The starting design is a nanobody modelled against a largely helical surface of the Rab GTPase-activating protein tbc-8 from Caenorhabditis elegans.

Target sequence: INTKEVRRMAWPYLLGLFEWNESPESRLEQFTSQYWQDIEEWRVLEAEVRRRDEEAFRAARARKAASPVREESCDVFEDPNEPTCSQHYDRENLITLFRANLHRIDKDVERCDRNLMFFSNKDNLESLRRVMYTYVRRNLEEGYTQGMCDLLAPLLVTFEDEALTLECFSLLMLRQRGKFPQRPGMSKCLLNLRSLIQVVDPQIYALISDIDYAQALSFAFRWFLLDFKRELSYECTYKVWEVIWAAQ

Starting nanobody: EVQLVESGGRLVRTGGSLRLSCAASGFTFDWYAMGWFRQAPGKEREVVAAISWSGDSTWHADFVKGRFTISRDNAKNTVYLQMNSLKPEDTAVYYCAADFSYAEDLYTPSAYDYWGQGTQVTVSS

Here is the predicted structure of the unmutated complex.
Amino acid sequence: INTKEVRRMAWPYLLGLFEWNESPESRLEQFTSQYWQDIEEWRVLEAEVRRRDEEAFRAARARKAASPVREESCDVFEDPNEPTCSQHYDRENLITLFRANLHRIDKDVERCDRNLMFFSNKDNLESLRRVMYTYVRRNLEEGYTQGMCDLLAPLLVTFEDEALTLECFSLLMLRQRGKFPQRPGMSKCLLNLRSLIQVVDPQIYALISDIDYAQALSFAFRWFLLDFKRELSYECTYKVWEVIWAAQ
Amino acid sequence: EVQLVESGGRLVRTGGSLRLSCAASGFTFDWYAMGWFRQAPGKEREVVAAISWSGDSTWHADFVKGRFTISRDNAKNTVYLQMNSLKPEDTAVYYCAADFSYAEDLYTPSAYDYWGQGTQVTVSS
């Protein structure tokens, strides 16, 4: 029994997607069906974004031709002639937020975990992009934060199933919500991670013990930890995650 | 990471023609409206032309209308400025710029997210 197959079976239960007495088959089918429905939805939204970008260009051109515009910074996509008394612009706000997040995702996917053979295949990079787009569409208030692709990638490599990966990643993000950028708890999380590394792999702990994990900028340092030893760093990281997940 | 690289600027005679190119990398080019700006010594940077993400809609400043044409090739991630009937007052450093969110306007430099380093165009009398 190889470790990857064991992780594929165990990680959904450790993350809390399935109860330990649950037979998951019908839920897996539901996840897959919902995943592709979500993709169909944001593809429609993407097309709307493109149409609105063309219309916004034409509107800006028309405003210049009619008279000088004195207006300072306005809300994105808001036309002064639109009925501003109805401030229910959730759709326009959604389009603006989604487009900005897609750009951030594309940028990170291009450079995410290039040391892994899995991502030398373009189809697998496209899978990573689709899952991340879908996650961010579900979670636009949170949005995309640099480094999310680095957490998503090991799950996709392990599961090789986009829908299952999305559901597990969503639960991971819920558990880790205060542990990612701009949260006061990040330093404590990194100190706990350092302590767990000391238990799991004292040789790696000795290599990194001179680095102060209490600093608020340690998110980039987690990426640095993954670069120490290609195979060992990834395996050590997975063992630390499994301990954390089991303790919760 | 993001790069916009202009090329094609050189010395030309009055009445001559010149084509500027701007090669884009490090971002999804066909999501962006593009603009050409110019800055003569001692003057503020001013918009010359702008083009929508698809290339279907364009705008040109009145001082270049009929002489300059903006275009783009999304397959090559490149925006162009064809400059005809050049005049000495067209002498400037020409910059390309990318604008993701152009609900504000297409004419103010602060509306553009990414900028090139510029290419010098000099028109001799």
């Amino acid at each position: 029994i190889n470790t990857k197959e064991v992780r594929r079976m165990a990680w959904p239960y450790l993350l809390g997607l399935f109860e330990w007495n649950e037979s998951p088959e019908s839920r897996l089918e539901q996840f897959t069906s919902q995943y592709w429905q979500d993709i169909e939805e944001w593809r429609v939204l993407e097309a709307e974004v493109r149409r609105r970008d063309e219309e916004a260009f034409r509107a800006a051109r028309a405003r210049k031709a009619a008279s000088p515009v004195r207006e300072e910074s306005c809300d994105v996509f808001e036309d002064p002639n639109e009925p501003t008394c109805s401030q229910h612009y959730d759709r326009e706000n959604l389009i603006t937020l989604f487009r900005a997040n897609l750009h951030r995702i594309d940028k990170d996917v291009e450079r995410c975990d290039r040391n892994l053979m899995f991502f030398s295949n373009k189809d697998n990079l496209e899978s990573l992009r689709r899952v991340m787009y879908t996650y961010v569409r579900r979670n636009l208030e949170e949005g995309y934060t640099q480094g999310m692709c680095d957490l998503l990638a090991p799950l996709l490599v392990t599961f090789e199933d986009e829908a299952l990966t999305l559901e597990c990643f969503s639960l991971l993000m819920l558990r880790q919500r205060g542990k990612f950028p701009q949260r006061p708890g990040m330093s404590k999380c990194l100190l706990n991670l350092r302590s767990l590394i000391q238990v799991v792999d004292p040789q790696i702990y000795a290599l990194i013990s001179d680095i102060d994990y209490a600093q608020a900028l340690s998110f980039a340092f987690r990426w640095f930890l993954l670069d120490f030893k290609r195979e060992l760093s990834y395996e050590c990281t997975y063992k630390v995650w499994e301990v954390i997940w089991a303790a919760q | 990471e993001v790069q916009l690289v202009e090329s094609g600027g050189r010395l030309v005679r009055t009445g001559g023609s010149l084509r500027l190119s701007c090669a884009a990398s490090g971002f999804t080019f066909d999501w962006y409206a593009m603009g050409w700006f110019r800055q003569a010594p001692g003057k503020e940077r001013e918009v010359v032309a702008a083009i929508s993400w698809s290339g279907d809609s364009t705008w040109h400043a009145d001082f270049v209308k009929g002489r300059f044409t903006i275009s783009r090739d999304n397959a090559k991630n490149t925006v162009y400025l064809q400059m005809n009937s050049l005049k000495p007052e067209d002498t400037a450093v020409y910059y390309c710029a990318a604008d993701f969110s152009y609900a504000e306007d297409l004419y103010t430099p602060s509306a553009y997210d990414y900028w090139g380093q510029g290419t010098q165009v000099t028109v001799s009398s």

Numbering runs sequentially along each chain, and residues belong to the nanobody unless marked as the target's. In CDR1, Trp31 lies against target Glu46, Val49 and Arg50. CDR2 hydrogen-bonds to target Glu54 through Ser52, Ser54 and Ser57, and gathers around target Phe57. In CDR3, Leu106 and Tyr107 cover target Phe57, Ala60 and Lys64. All structures and binding effects here are computed estimates that no experiment has tested. Each variant is compared with the template, the best design up to that point.

Thr28 in CDR1 has no lasting contact with the target, while Leu106 rests on target Phe57 and Ala60. What does T28R/L106F do?

Result: The modelled interaction gets much stronger, and this variant becomes the template. Arg28 lies against target Arg129 despite their like charges, and Phe106 keeps the leucine's contacts while reaching target Arg61. Elsewhere, Asp113 gains a salt bridge to target Lys107. The larger side chains may bury more surface, but neither can be credited alone.

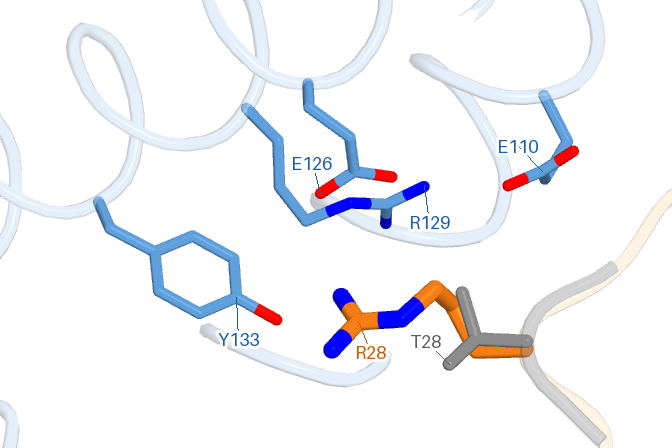
T28R near target Glu110, Glu126, Arg129 and Tyr133, with the old binder laid onto the new pose, the old side chain gray, the new one orange and target residues blue. The close-ups each come from a single predicted structure, whose polar contacts are dashed; the discussion ignores those that don't recur across predictions.

Gly26 grazes target Glu110, Ala103 touches target Phe57, and Phe106 covers target Phe57, Ala60 and Arg61. How does G26E/A103G/F106L fare?

Result: The modelled interaction is about as strong as before, so the template stays. Glu26 still only grazes target Glu110, Gly103 leaves target Phe57, and Leu106 gives up target Arg61. New contacts, including Phe100 against target Lys107, may offset these losses.

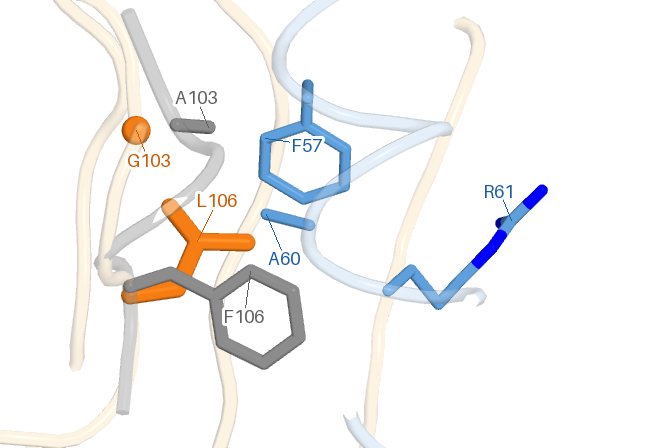
F106L and A103G beside target Phe57, Ala60 and Arg61.

Phe27 brushes target Glu110, while Trp53 leans on target Arg50 and hydrogen-bonds to its backbone. What follows from F27N/W53Q?

Result: There is little change in the modelled interaction's strength, and neither substitution is kept. The pose shifts, with Asn27 hydrogen-bonding to target Glu126 and, through its backbone, to target Glu110. Gln53 meets target Asp53, and Asp30 loses its bonds to target Arg50. One set of polar contacts seems to replace another.

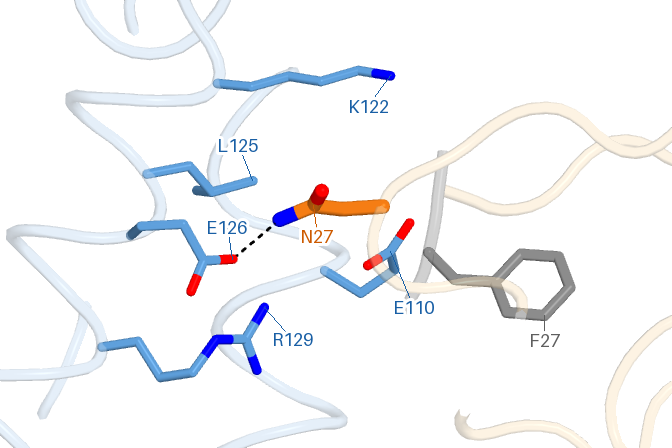
F27N among target Glu110, Lys122, Leu125, Glu126 and Arg129.

Phe100 in CDR3 sits against target Arg99 and His103, with a backbone hydrogen bond to that arginine. What is the effect of F100L?

Result: The modelled interaction holds level, leaving the template in place. Leu100 contacts target His103 and Asp106, and Glu1 gains a salt bridge to target Arg114, while Asp30 loses its bonds to target Arg50. A smaller hydrophobic side chain appears adequate here.

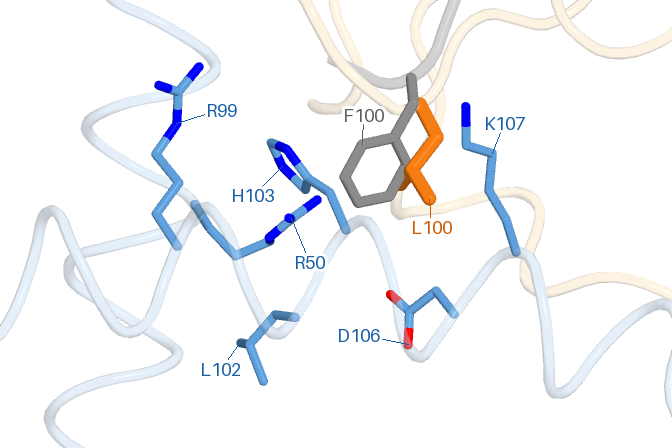
F100L with target Arg99, Leu102, His103, Asp106 and Lys107.

Ala103 and Phe106 both touch target Phe57, and Phe106 also meets target Ala60 and Arg61. How does A103G/F106L compare with the template?

Result: The modelled interaction gets slightly stronger, making this the template, now T28R/A103G relative to the start. Gly103 has no stable contact and Leu106 loses target Arg61, but Arg28 gains a salt bridge to target Asp106. Glycine's flexibility may let the nanobody settle differently. The earlier variant that also carried G26E only tied, hinting at a small cost for that glutamate.

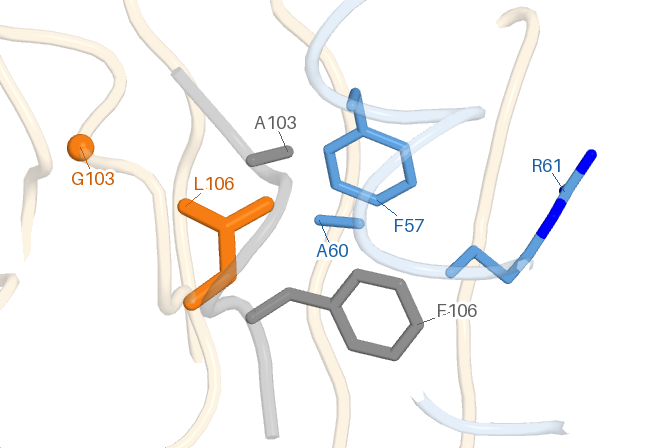
F106L and A103G with target Phe57, Ala60 and Arg61.

Tyr102 contacts target Asp53 and His103. Tyr107 lies along target Ala60 and Lys64 and hydrogen-bonds to the target backbone, while Asp113 skims target Lys107. What happens with Y102K/Y107Q/D113Y?

Result: The modelled interaction is neither clearly stronger nor weaker, and the template stands. Lys102 keeps the tyrosine's neighbours and adds a salt bridge to target Asp106, while Tyr113 hydrogen-bonds to target Arg111. Gln107 hardly reaches the target, a loss that may cancel those gains.

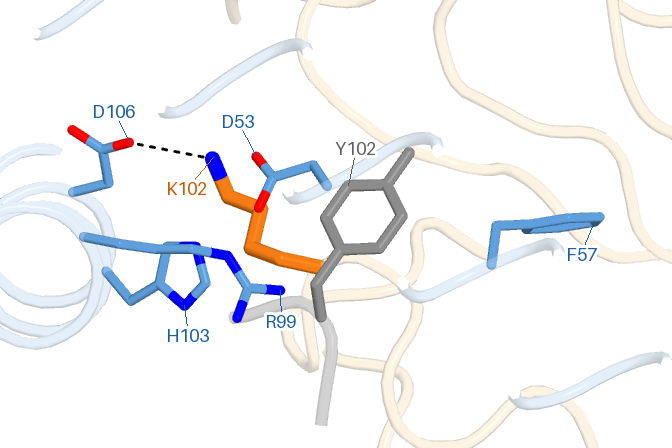
Y102K among target Asp53, Phe57, Arg99, His103 and Asp106.

Tyr32 touches target Asp106 and hydrogen-bonds to target Glu110, and Leu106 rests on target Phe57 and Ala60. What does Y32H/L106F do?

Result: No clear change appears in the modelled interaction's strength, so the variant is set aside. Phe106 reaches target Arg61 again, but the shorter His32 only brushes target Glu110, and Arg28 loses its salt bridge. Losses in CDR1 may balance the added contacts.

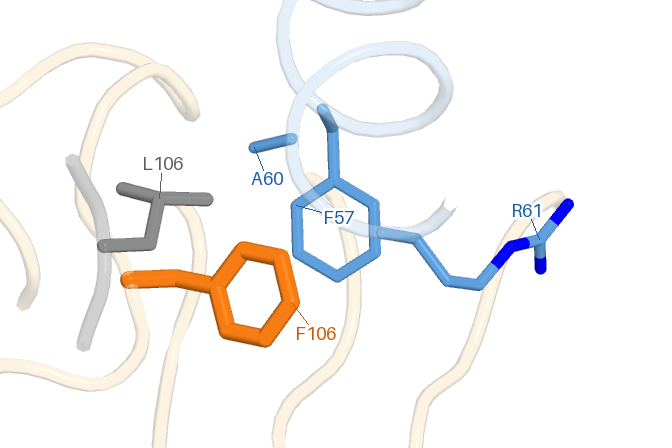
L106F beside target Phe57, Ala60 and Arg61.

Ala50 in CDR2 shares target Phe57 with Leu106, which also touches target Ala60. How does A50S/L106F fare?

Result: The modelled interaction stays about even, and the template is retained. Ser50 adds a hydrogen bond to target Arg61. The pose shifts, placing Phe106 on target Ala60, Arg61 and Lys64, off target Phe57, and Arg28 loses its bonds to target Asp106 and Glu110. This looks like another even trade.

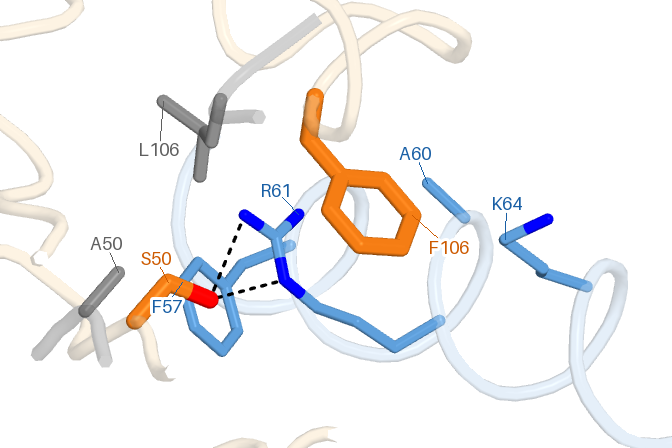
L106F and A50S near target Phe57, Ala60, Arg61 and Lys64.

Ala33 in CDR1 makes no consistent contact with the target. What comes of A33S?

Result: The strength of the modelled interaction is essentially unchanged, and alanine stays. Ser33 touches target Phe57, while Trp59 loses contact with target Lys64. Either small side chain seems to fit.

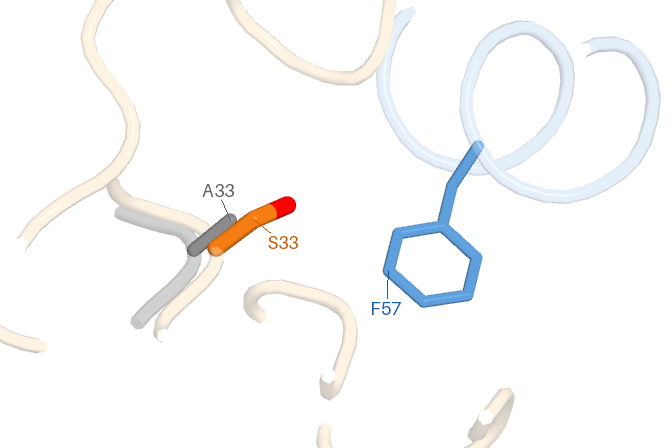
A33S next to target Phe57.

Phe63 lies in the framework without a stable target contact, and Leu106 meets target Phe57 and Ala60. What is the effect of F63S/L106F?

Result: The modelled interaction gets stronger, and both substitutions enter the template. Phe106 adds target Arg61 to its contacts, and Glu104 settles against target Ala56. Since L106F brought no net gain alongside Y32H or A50S, Ser63 may contribute, though it has no target contact to explain how.

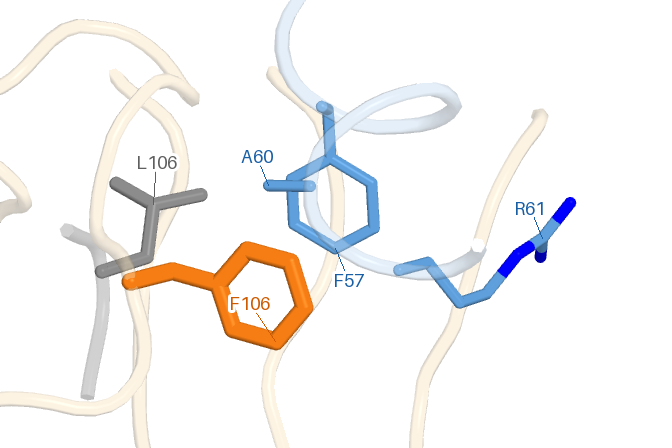
L106F with target Phe57, Ala60 and Arg61.

Neither Ser63 in the framework nor Ala111 in CDR3 holds a contact with the target. What happens with S63F/A111E?

Result: A slightly weaker modelled interaction leaves the template as it is. Neither new side chain engages the target, so the contacts do not explain the decline.

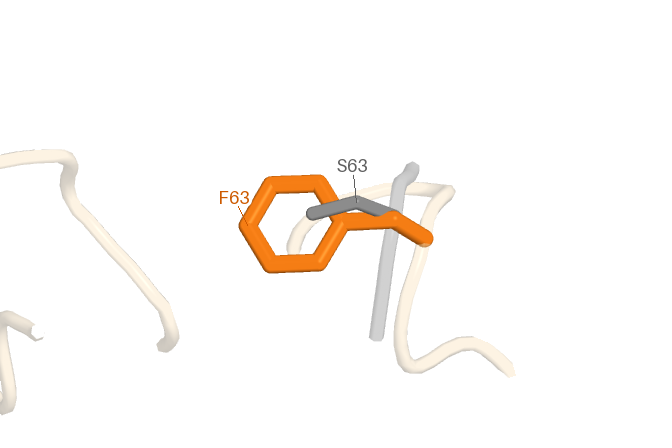
S63F, with no target residue close enough to be drawn.

Tyr32 rests against target Glu110 and hydrogen-bonds to it, while framework His60 and CDR3 Ala98 have no regular target partner. How does Y32H/H60Y/A98R compare?

Result: The modelled interaction comes out about equal, and nothing is carried forward. His32 loses target Glu110, Arg98 forms a salt bridge with it, and Tyr60 makes no stable contact. One partner for this glutamate may be standing in for another.

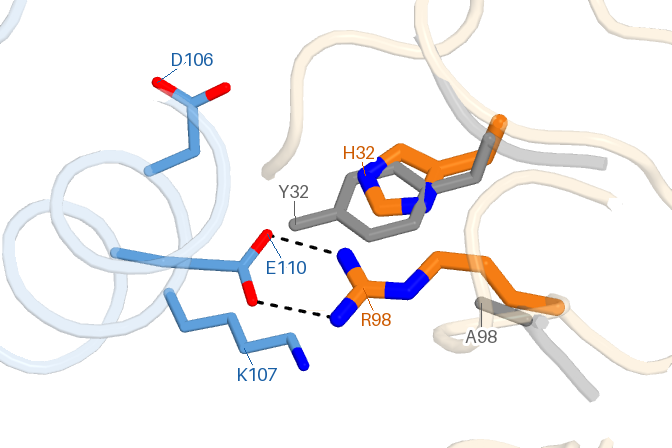
Y32H and A98R near target Asp106, Lys107 and Glu110.

Ser63 and CDR3 Ser101 lack lasting target contacts, whereas Phe106 covers target Phe57, Ala60 and Arg61. What does S63F/S101D/F106L do?

Result: The modelled interaction gets weaker, and the template is kept. Asp101 forms a salt bridge with target Arg99, but Leu106 loses target Arg61, Glu104 leaves target Ala56, and Arg28 loses its backbone hydrogen bond to target Glu110. The new charge pair may not repay the cost of shedding water, though no substitution can be blamed alone.

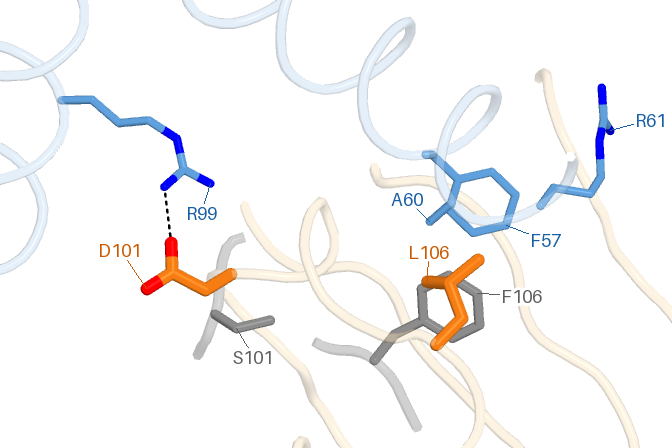
F106L and S101D with target Phe57, Ala60, Arg61 and Arg99.

In this template Ala33 touches target Phe57, and Ser63 has no target partner. What follows from A33S/S63F?

Result: The modelled interaction becomes slightly weaker, so neither substitution is adopted. Ser33 keeps the contact with target Phe57, while Tyr107 slips off target Ala60. A33S alone was neutral on an earlier template, and every variant restoring Phe63 falls behind, which suggests an indirect cost from S63F.

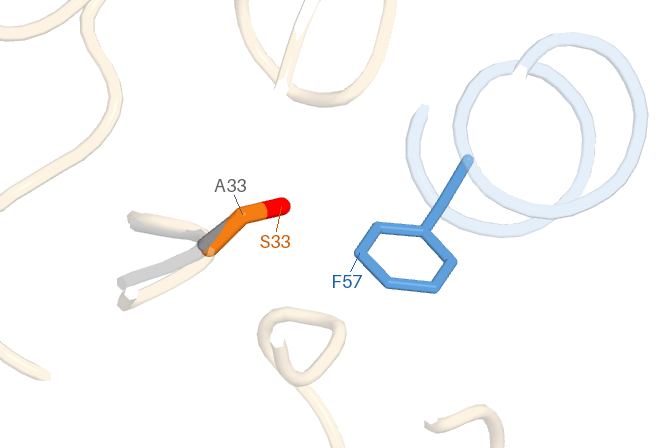
A33S beside target Phe57.

The best design overall carries T28R/F63S/A103G/L106F. Its modelled interaction is much stronger than that of the starting design, and its interface is predicted with confidence.

Final nanobody: EVQLVESGGRLVRTGGSLRLSCAASGFRFDWYAMGWFRQAPGKEREVVAAISWSGDSTWHADSVKGRFTISRDNAKNTVYLQMNSLKPEDTAVYYCAADFSYGEDFYTPSAYDYWGQGTQVTVSS

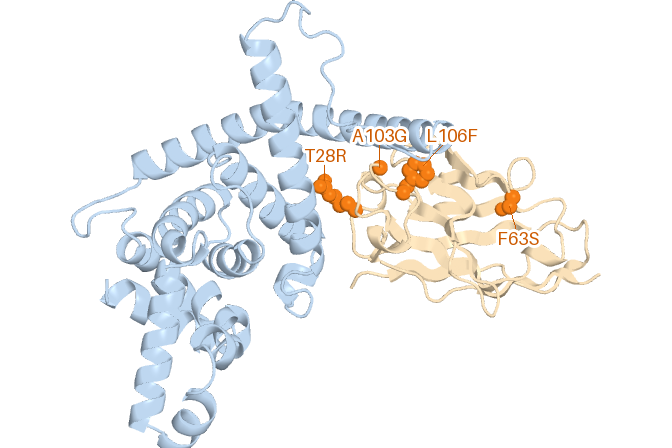
The whole final complex, with the target pale blue, the nanobody pale orange and the side chains that differ from the start as orange spheres.

The predictions favor a binder that surrounds target Phe57 with small residues at 33, 50, 52 and 57 and a hydrophobic side chain at 106. Phenylalanine there extends to target Arg61, although leucine also serves. The CDR2 serines supply hydroxyls to target Glu54, while aromatic Trp31, Trp53, Trp59 and Tyr107 line the target from Glu46 to Lys64.

On the neighbouring patch, the favored design places Arg28 against target Arg129 and offers target Glu110 hydrogen bonds from Tyr32 and Tyr114. Acidic Glu104 and Asp113 pair with target Arg99 and Arg111, respectively. Gly103 and Ser63 are favored in the combinations tried, without stable target contacts of their own. The predictions argue against returning to phenylalanine at 63, and show no net benefit from new salt bridges or hydrogen bonds in most variants that give up existing contacts to make them.